Tuning a minibinder against a corrinoid adenosyltransferase

The target was a corrinoid adenosyltransferase from Candidatus Shapirobacteria.

Target sequence: MSIVTKTGDKGETGVMGKRLSKDDVLLETIGELDELMAVMGIVKLKIKINELIIKNINNDLYKISGLLAGWKVEIDLVSKIKKMEDEIYKKEKKMKLVNRFLKPGDDLDVWLNWARTVCRRAERRMVSLNKVEKIDKNILIFINRLSDYLFILSRRQK

Starting binder: GDEKLEEMKEPLRRLLNRMESRKGKNDPEQLRQFIRAFGIIAKEIDDPEEKKKFSDEFYKLFKRIIKNSSSLSDSDKRYLRRALEEAQ

The predicted pose of the binder on its target:
């Protein structure tokens, strides 16, 4: 009895103690998406414009989380990526006219920086997941574009 | 005001629940920034009764996260508890 326990512990050091299982990487990825959706919900409530776009992105993140969890979910990721790219383009054009940012006392910057940090962590988890279980590459593109969008939002003027 | 405050509570709870579930993986600087942002939100509440209710709920959650996070040093915990008191 005790020998099996001891042998199992020692014999599995390289497997159990040193590498993430597929389920561990998947759970961490879903956890990052949950955190991202929560902070995006706060951004939606604090942002003065593009509130609907933020809401729609959050719905898309929910669907992506479902896809990763094994649910059958219908989403046209190519179309969603294109819409986000169009929004980035619009914001970049507007930015060329003014070069200022919100300053101390405004908590929106905290939430946008938080969202971008989580978005980058989620992307890293998705890359790790893709190494052990191939995922739809458009999920990776979506999360990457979302990081770009959040960056552009953080450069908004007053 | 009060409608957006109610809508904000659920995302804030989800964030804190996520941080609580990560116990030993919480970054003290991330917690500090969250406490700061919480304080800003609380100061925007005009109704003193709603402000106290909001603060009391999240104060309890932050205290539990700080207490139970094994990755936080005693110095980190003291700093975060002070930041939490100042946010009230």
């Amino acid at each position: 009895m005790s020998i099996v326990t001891k042998t199992g512990d020692k014999g599995e050091t390289g497997v159990m103690g040193k590498r993430l299982s597929k389920d561990d990487v998947l759970l961490e990825t879903i956890g990052e998406l949950d955190e991202l959706m929560a902070v995006m919900g706060i951004v939606k409530l604090k942002i003065k414009i593009n509130e609907l776009i933020i809401k729609n992105i959050n719905n898309d993140l929910y669907k992506i989380s479902g896809l990763l969890a094994g649910w059958k979910v219908e989403i046209d990721l190519v179309s969603k990526i294109k819409k986000m790219e169009d929004e980035i383009y619009k914001k970049e054009k507007k930015m060329k006219l003014v070069n200022r940012f919100l300053k101390p006392g405004d908590d929106l910057d905290v939430w946008l920086n938080w969202a971008r940090t989580v978005c980058r962590r989620a992307e890293r988890r998705m890359v790790s997941l893709n190494k052990v279980e191939k995922i739809d590459k458009n999920i990776l593109i979506f999360i990457n574009r979302l990081s770009d969008y959040l960056f552009i939002l953080s450069r908004r003027q007053k | 005001g009060d409608e957006k405050l109610e809508e904000m509570k659920e995302p804030l709870r989800r964030l804190l629940n996520r941080m609580e579930s990560r116990k030993g993986k919480n970054d003290p600087e991330q917690l500090r920034q969250f406490i700061r942002a919480f304080g800003i939100i609380a100061k925007e509440i005009d109704d003193p009764e709603e402000k106290k209710k909001f603060s009391d709920e999240f104060y309890k959650l932050f205290k539990r996260i700080i207490k139970n996070s094994s990755s936080l040093s005693d110095s980190d915990k003291r700093y975060l508890r002070r930041a939490l008191e100042e946010a009230q």

Every structure and verdict on binding here was computed, reflecting how good the interface looked in a model, and none was checked by experiment.

Round 1 made four swaps in the starting binder: R14M, F34R, I40F and E44I. Arg14 had grazed the target's Asp34 and Ala38, Phe34 had rested against Trp111 and Trp114, Ile40 had touched Asp107, and Glu44 had formed a salt bridge with Lys46 while sitting near the like-charged Asp107. The variant underperformed badly in silico, and no reliable bound arrangement emerged. Putting a charge against the tryptophans and removing the salt bridge were both plausible costs, though neither was tested alone.

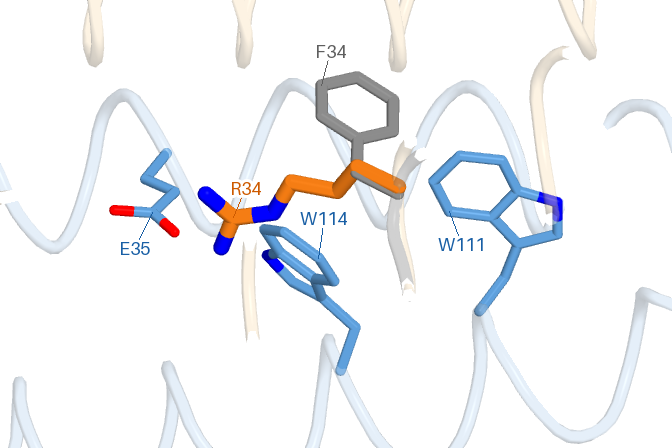
F34R laid onto the earlier pose near Glu35, Trp111 and Trp114, with the old side chain gray, the new one orange and target residues blue. Here and below, any dashes link polar atoms that lie close in one sampled model; some don't hold up in repeat predictions, and the text doesn't count them.

Round 2 tried I40L and K43R on the binder's second helix, where Ile40 met the target's Asp107 and Lys43 had no lasting partner. Predicted binding was essentially unchanged, so the starting design remained the current lead. Leu40 still touched Asp107, Arg43 stayed unengaged, and the binder's Gln30 picked up a hydrogen bond to the target's Arg121. Both swaps preserved the character of the side chain, which probably explained the tolerance.

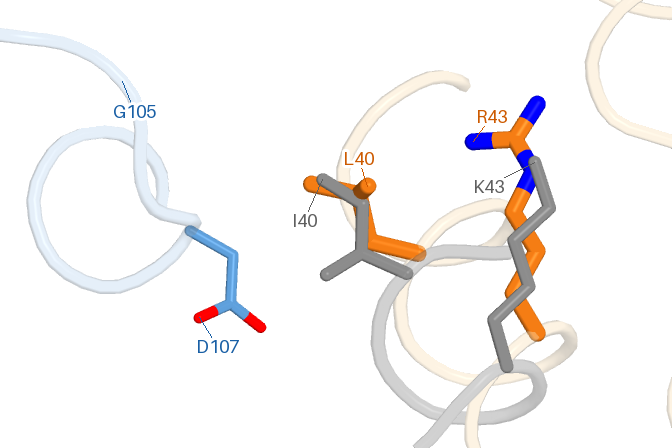
I40L and K43R, shown with the target's Gly105 and Asp107.

Round 3 was Q30E alone, on the same helix, where Gln30 lay against the target's Trp114. This was predicted to diminish binding, and the model could not place the binder with confidence. Glutamate is nearly the same shape as glutamine but charged, so this design may have lacked a good way to compensate a charge beside that ring.

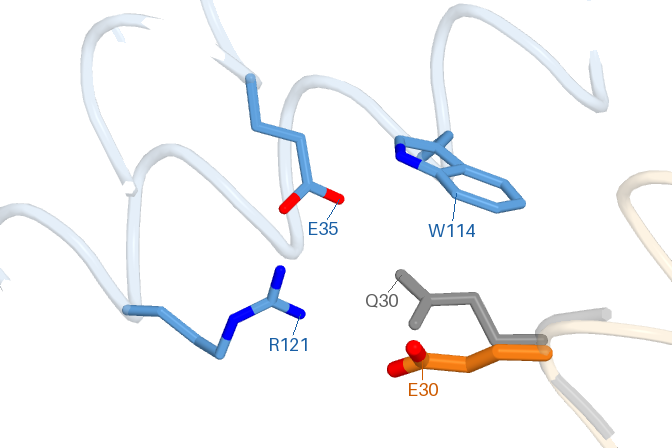
Q30E laid onto the earlier pose, with the target's Glu35, Trp114 and Arg121.

Round 4 combined L15V, F34A, D46K and E49K. Leu15, on the first helix, had covered the target's Ala38 and Val39, and Phe34 had leaned on Trp111 and Trp114. Asp46 and Glu49 had no regular target contacts. The result underperformed the current lead by a wide margin in silico and gave no trustworthy complex. Shrinking two hydrophobic side chains likely left the interface underfilled, although the charge reversals could also have contributed.

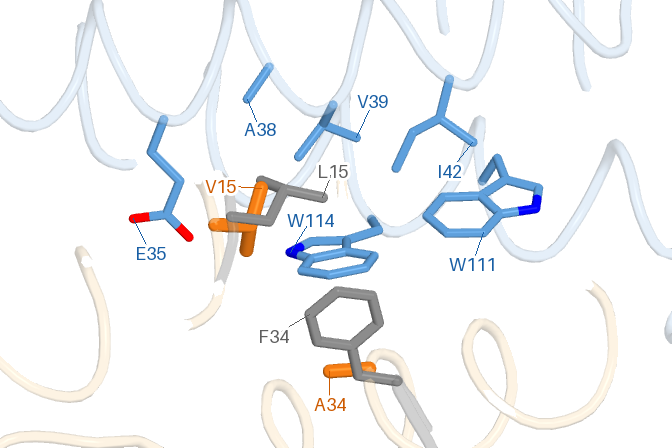
L15V and F34A among the target's Glu35, Ala38, Val39, Ile42, Trp111 and Trp114.

Round 5 shortened the binder's Gln33, which only brushed the target's Val110, with Q33N. The variant underperformed in silico, and its docking became uncertain. So faint a contact did little to explain the loss.

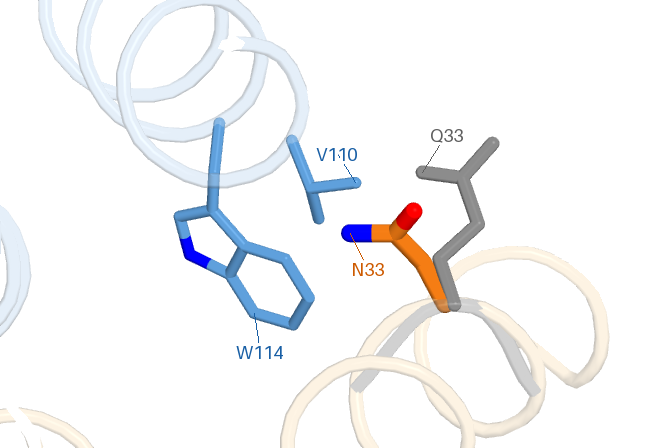
Q33N laid onto the earlier pose beside the target's Val110 and Trp114.

Round 6 tested L12F on the first helix, where Leu12 nestled against the target's Ile42 and Trp111. The swap was predicted to diminish binding. Phe12 merely skimmed Ala38, and the binder moved: its Glu7, Met8 and Pro11 gave up contacts with the target's Leu45, Lys46 and Ile42 and found Lys55, Gly41 and Met37. The rigid ring apparently fitted poorly in the space that leucine had filled.

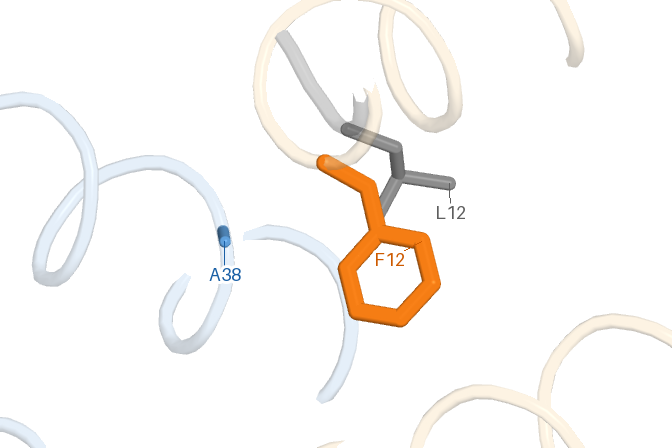
L12F near the target's Ala38, with the old binder laid onto the new pose.

Round 7 paired L12Y with R18Q. Besides the contacts of Leu12 with Ile42 and Trp111, this involved Arg18, which hydrogen-bonded to the backbone of the target's Gly31 and formed salt bridges with Glu32 and Glu35. Predicted binding fell sharply, with no convincing placement of the binder. Another ring at position 12 may have repeated the poor fit, and neutral glutamine could not have replaced arginine's charge pairing with the acidic patch.

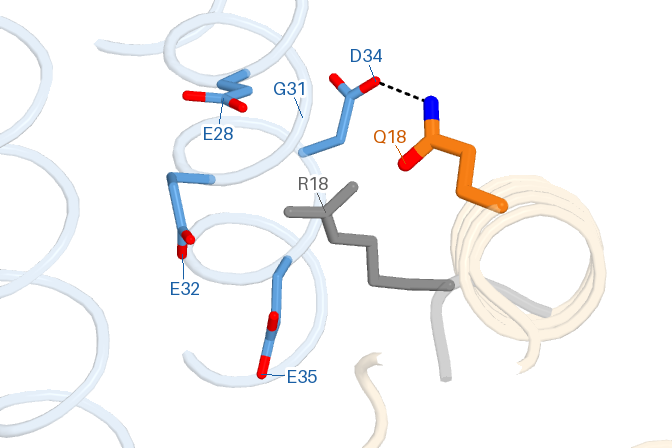
R18Q with the target's Glu28, Gly31, Glu32, Asp34 and Glu35.

Round 8 brought together R14Y, K25E, D27E and Q33N. Arg14 had only light contact with the target's Asp34 and Ala38, as did Gln33 with Val110, while the loop residues Lys25 and Asp27 held nothing steadily. This combination outperformed the starting design in silico and became the current lead, carrying all four swaps forward. Tyr14 lay against Asp34 and Ala38, Glu27 formed a salt bridge with Arg124, and Asn33 touched Trp114 and hydrogen-bonded to Thr117. Glu25 remained free.

The binder also settled differently. Its Leu15 reached the target's Trp114, and its Glu29 and Gln30 engaged Thr117, while Leu12 left Trp111 and both Met19 and Gln30 left Trp114. The broad tyrosine ring and the longer reach of Glu27 may have supported this pose, but no single swap could be credited. Q33N had hurt by itself, so either it needed the new surroundings or the other swaps outweighed it.

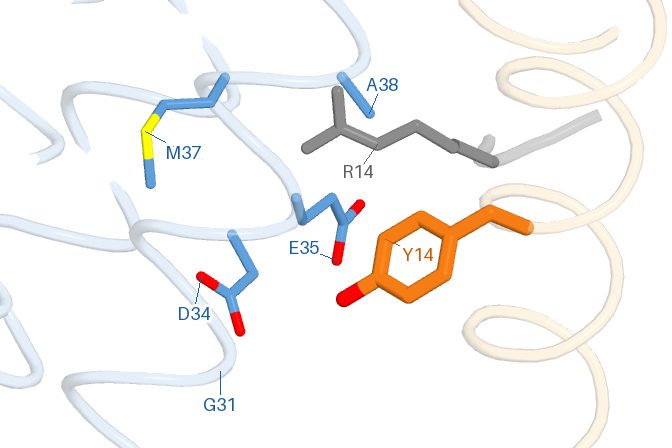
R14Y with the target's Gly31, Asp34, Glu35, Met37 and Ala38.

Round 9 applied D2E and E44D. The binder's Asp2 had no persistent contact, and Glu44 paired with the target's Lys46. Together the swaps underperformed the current lead in silico. Glu2 stayed unengaged, and Asp44 kept the salt bridge but sat close to the target's Asp107, while the binder's Gln30 lost a hydrogen bond to Thr117. Repulsion between the aspartates and that lost bond could each have played a part.

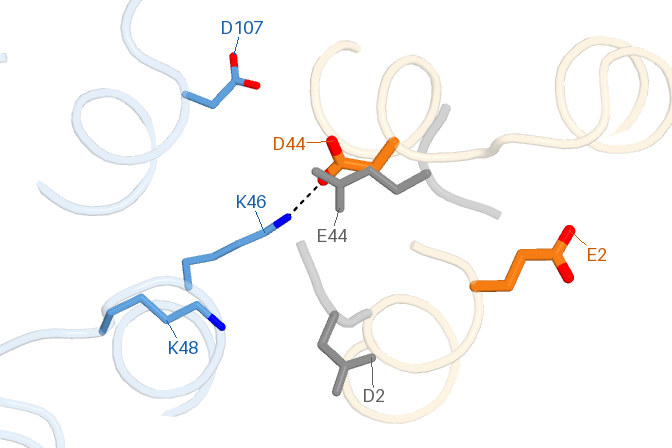
E44D and D2E, shown with the target's Lys46, Lys48 and Asp107.

Round 10 introduced Y14L, R22Y, E27K and A37N. Tyr14 had covered the target's Asp34 and Ala38, Arg22 had paired with Glu35 despite the nearby Arg121, Glu27 had paired with Arg124, and Ala37 had tucked against Trp111 and Trp114. The set was predicted to diminish binding severely, and the complex no longer took a dependable shape. Likely causes included removing the charge pairs, offering a lysine to Arg124 and crowding the tryptophans with a polar amide.

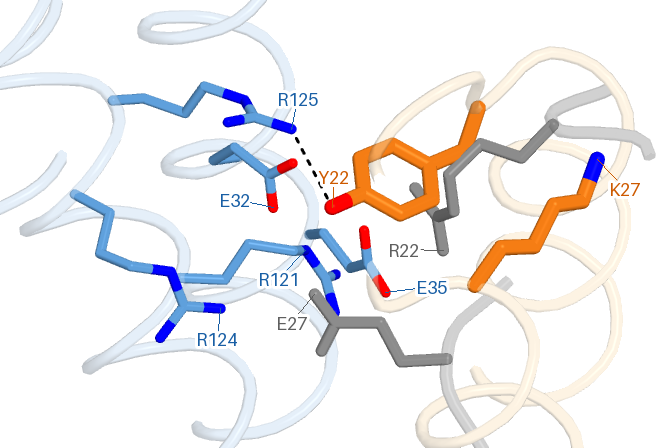
R22Y and E27K with the target's Glu32, Glu35, Arg121, Arg124 and Arg125.

Round 11 returned to Q30E. In the current lead, Gln30 lay against the target's Thr117 and Arg121 and hydrogen-bonded to both. This time the swap was predicted to boost binding, and it was kept. Glu30 stayed against those residues and made a salt bridge with Arg121, which apparently outweighed the proximity of the target's Glu35. The contrast with round 3 suggested that the glutamate paid off once the pose had moved position 30 off Trp114 and settled it against its positive partner.

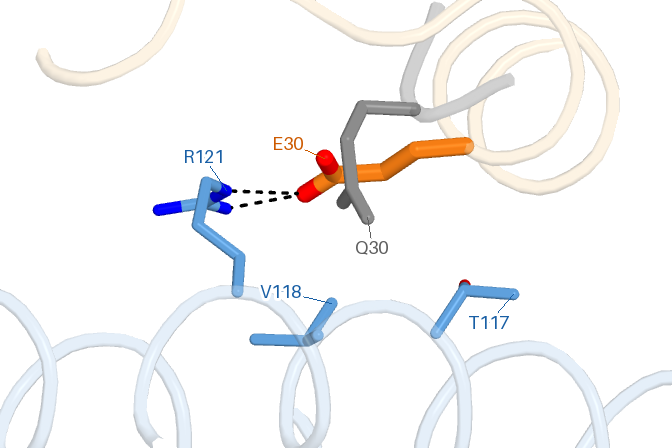
Q30E beside the target's Thr117, Val118 and Arg121.

Round 12 made E50V on the binder's third helix, where Glu50 had no stable contact with the target. In silico it ran about level with the current lead and was not adopted. Val50 was equally uninvolved, as might be expected away from the interface.

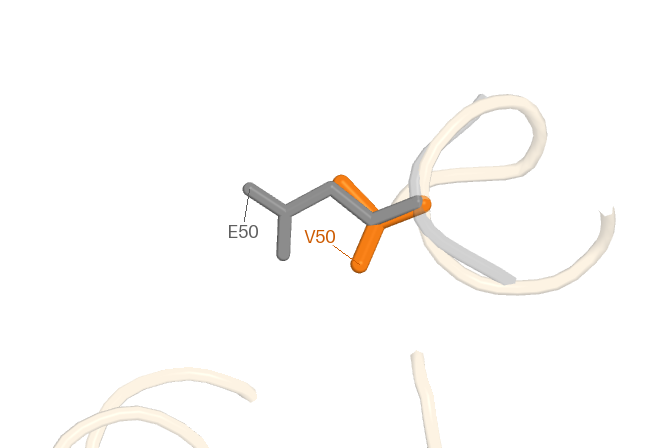
E50V, with no target residue close enough to draw.

Round 13 bundled L12T, E30I, R36K and A37D. Leu12 had touched the target's Ile42, Glu30 had rested on Thr117 and paired with Arg121, Arg36 had lain along Val110, and Ala37 had sat against Trp111 and Trp114. The variant heavily underperformed in silico, leaving its position on the target unresolved. Isoleucine could not have kept the salt bridge, and aspartate against the tryptophans was probably costly, but the blame could not be divided.

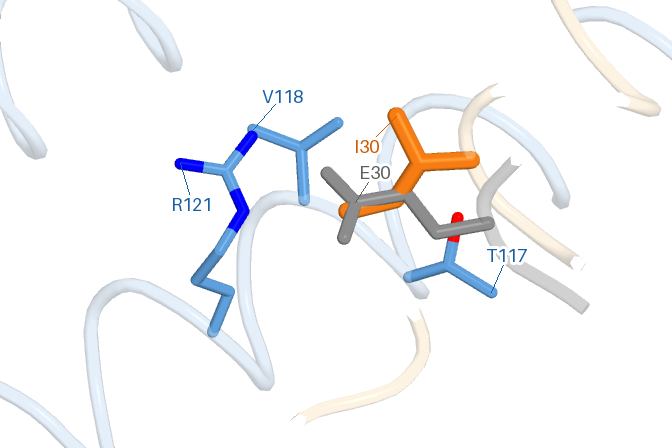
E30I laid onto the earlier pose near the target's Thr117, Val118 and Arg121.

Round 14 tried F34Y and S55A. Phe34 now sat against the target's Trp114 and Val118, whereas Ser55, on the third helix, had no steady partner. The pair outperformed the current lead in silico, and both swaps were carried forward. Tyr34 preserved the ring contacts and added a hydrogen bond to the target's Glu35, and the backbone of the binder's Glu25 gained one to Arg121. Ala55 remained out of contact. Tyrosine seemed the likelier contributor, since it suited a hydrophobic site with an acid at its edge, though it was not tested separately.

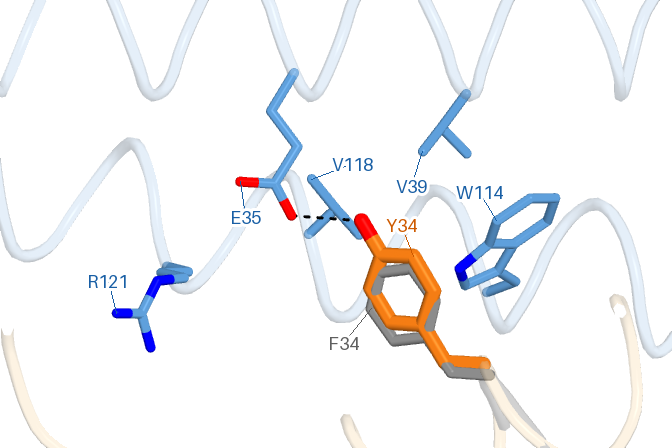
F34Y among the target's Glu35, Val39, Trp114, Val118 and Arg121.

Round 15 combined L12F with K51R. Leu12 was in contact with the target's Ile42, and Lys51 had no consistent partner. A large drop in binding was predicted. Phe12 touched both Ile42 and Trp114, and Arg51 found nothing, but the binder's Tyr14 lost the target's Asp34 and its Glu25 lost the backbone bond to Arg121. As in round 6, the ring seemed to disturb contacts elsewhere for the sake of its own fit.

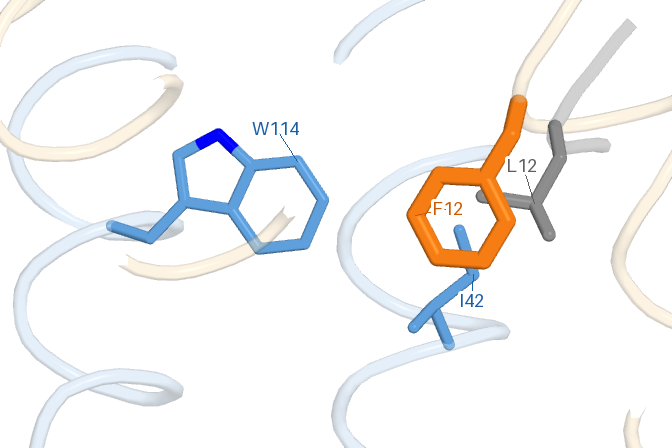
L12F with the target's Ile42 and Trp114.

The best design overall came from round 14 and carried R14Y, K25E, D27E, Q30E, Q33N, F34Y and S55A. It far outperformed the starting binder in silico, and its interface was predicted with confidence.

Final binder: GDEKLEEMKEPLRYLLNRMESRKGENEPEELRNYIRAFGIIAKEIDDPEEKKKFADEFYKLFKRIIKNSSSLSDSDKRYLRRALEEAQ

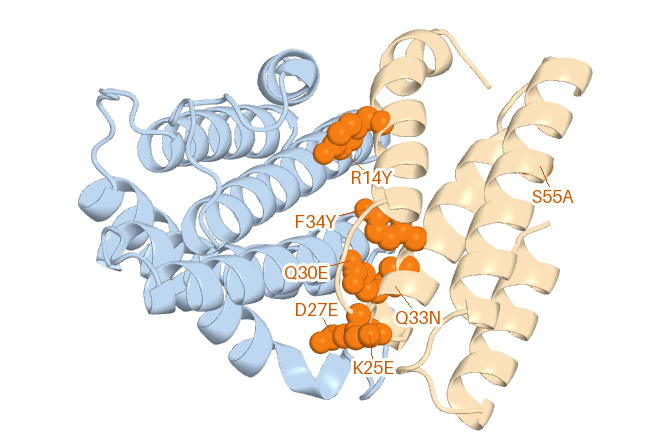
The whole final complex, with the target pale blue, the binder pale orange and side chains that differ from the start as orange spheres.

For this target, the predictions favored a closely fitted hydrophobic center. On the binder's first helix, that meant Met8, Pro11 and Leu12 against the target's Ile42, Tyr14 over Asp34 and Ala38, and Leu15 spanning Ala38, Val39 and Trp114. On the second helix, small Ala37 and the larger Phe38, Ile40 and Ile41 covered the Trp111 and Trp114 surface, while Tyr34 offered a ring to Trp114 and Val118 and a hydroxyl to Glu35.

Around that center, the models preferred matched charges: binder arginines at 18 and 22 for the Glu32 and Glu35 patch, and glutamates at 29, 30 and 44 for the target's Arg116, Arg121 and Lys46, with Glu27 beside Arg124. Glu30, and Asn33 with its hydrogen bond to Thr117, appeared to suit only the shifted pose. The clearest thing to avoid was an aromatic ring at binder position 12. On the weaker evidence of combined swaps, the predictions also disfavored shrinking Leu15, removing the ring at 34, making position 37 polar or charged, shortening Glu44 and breaking the charge pairs.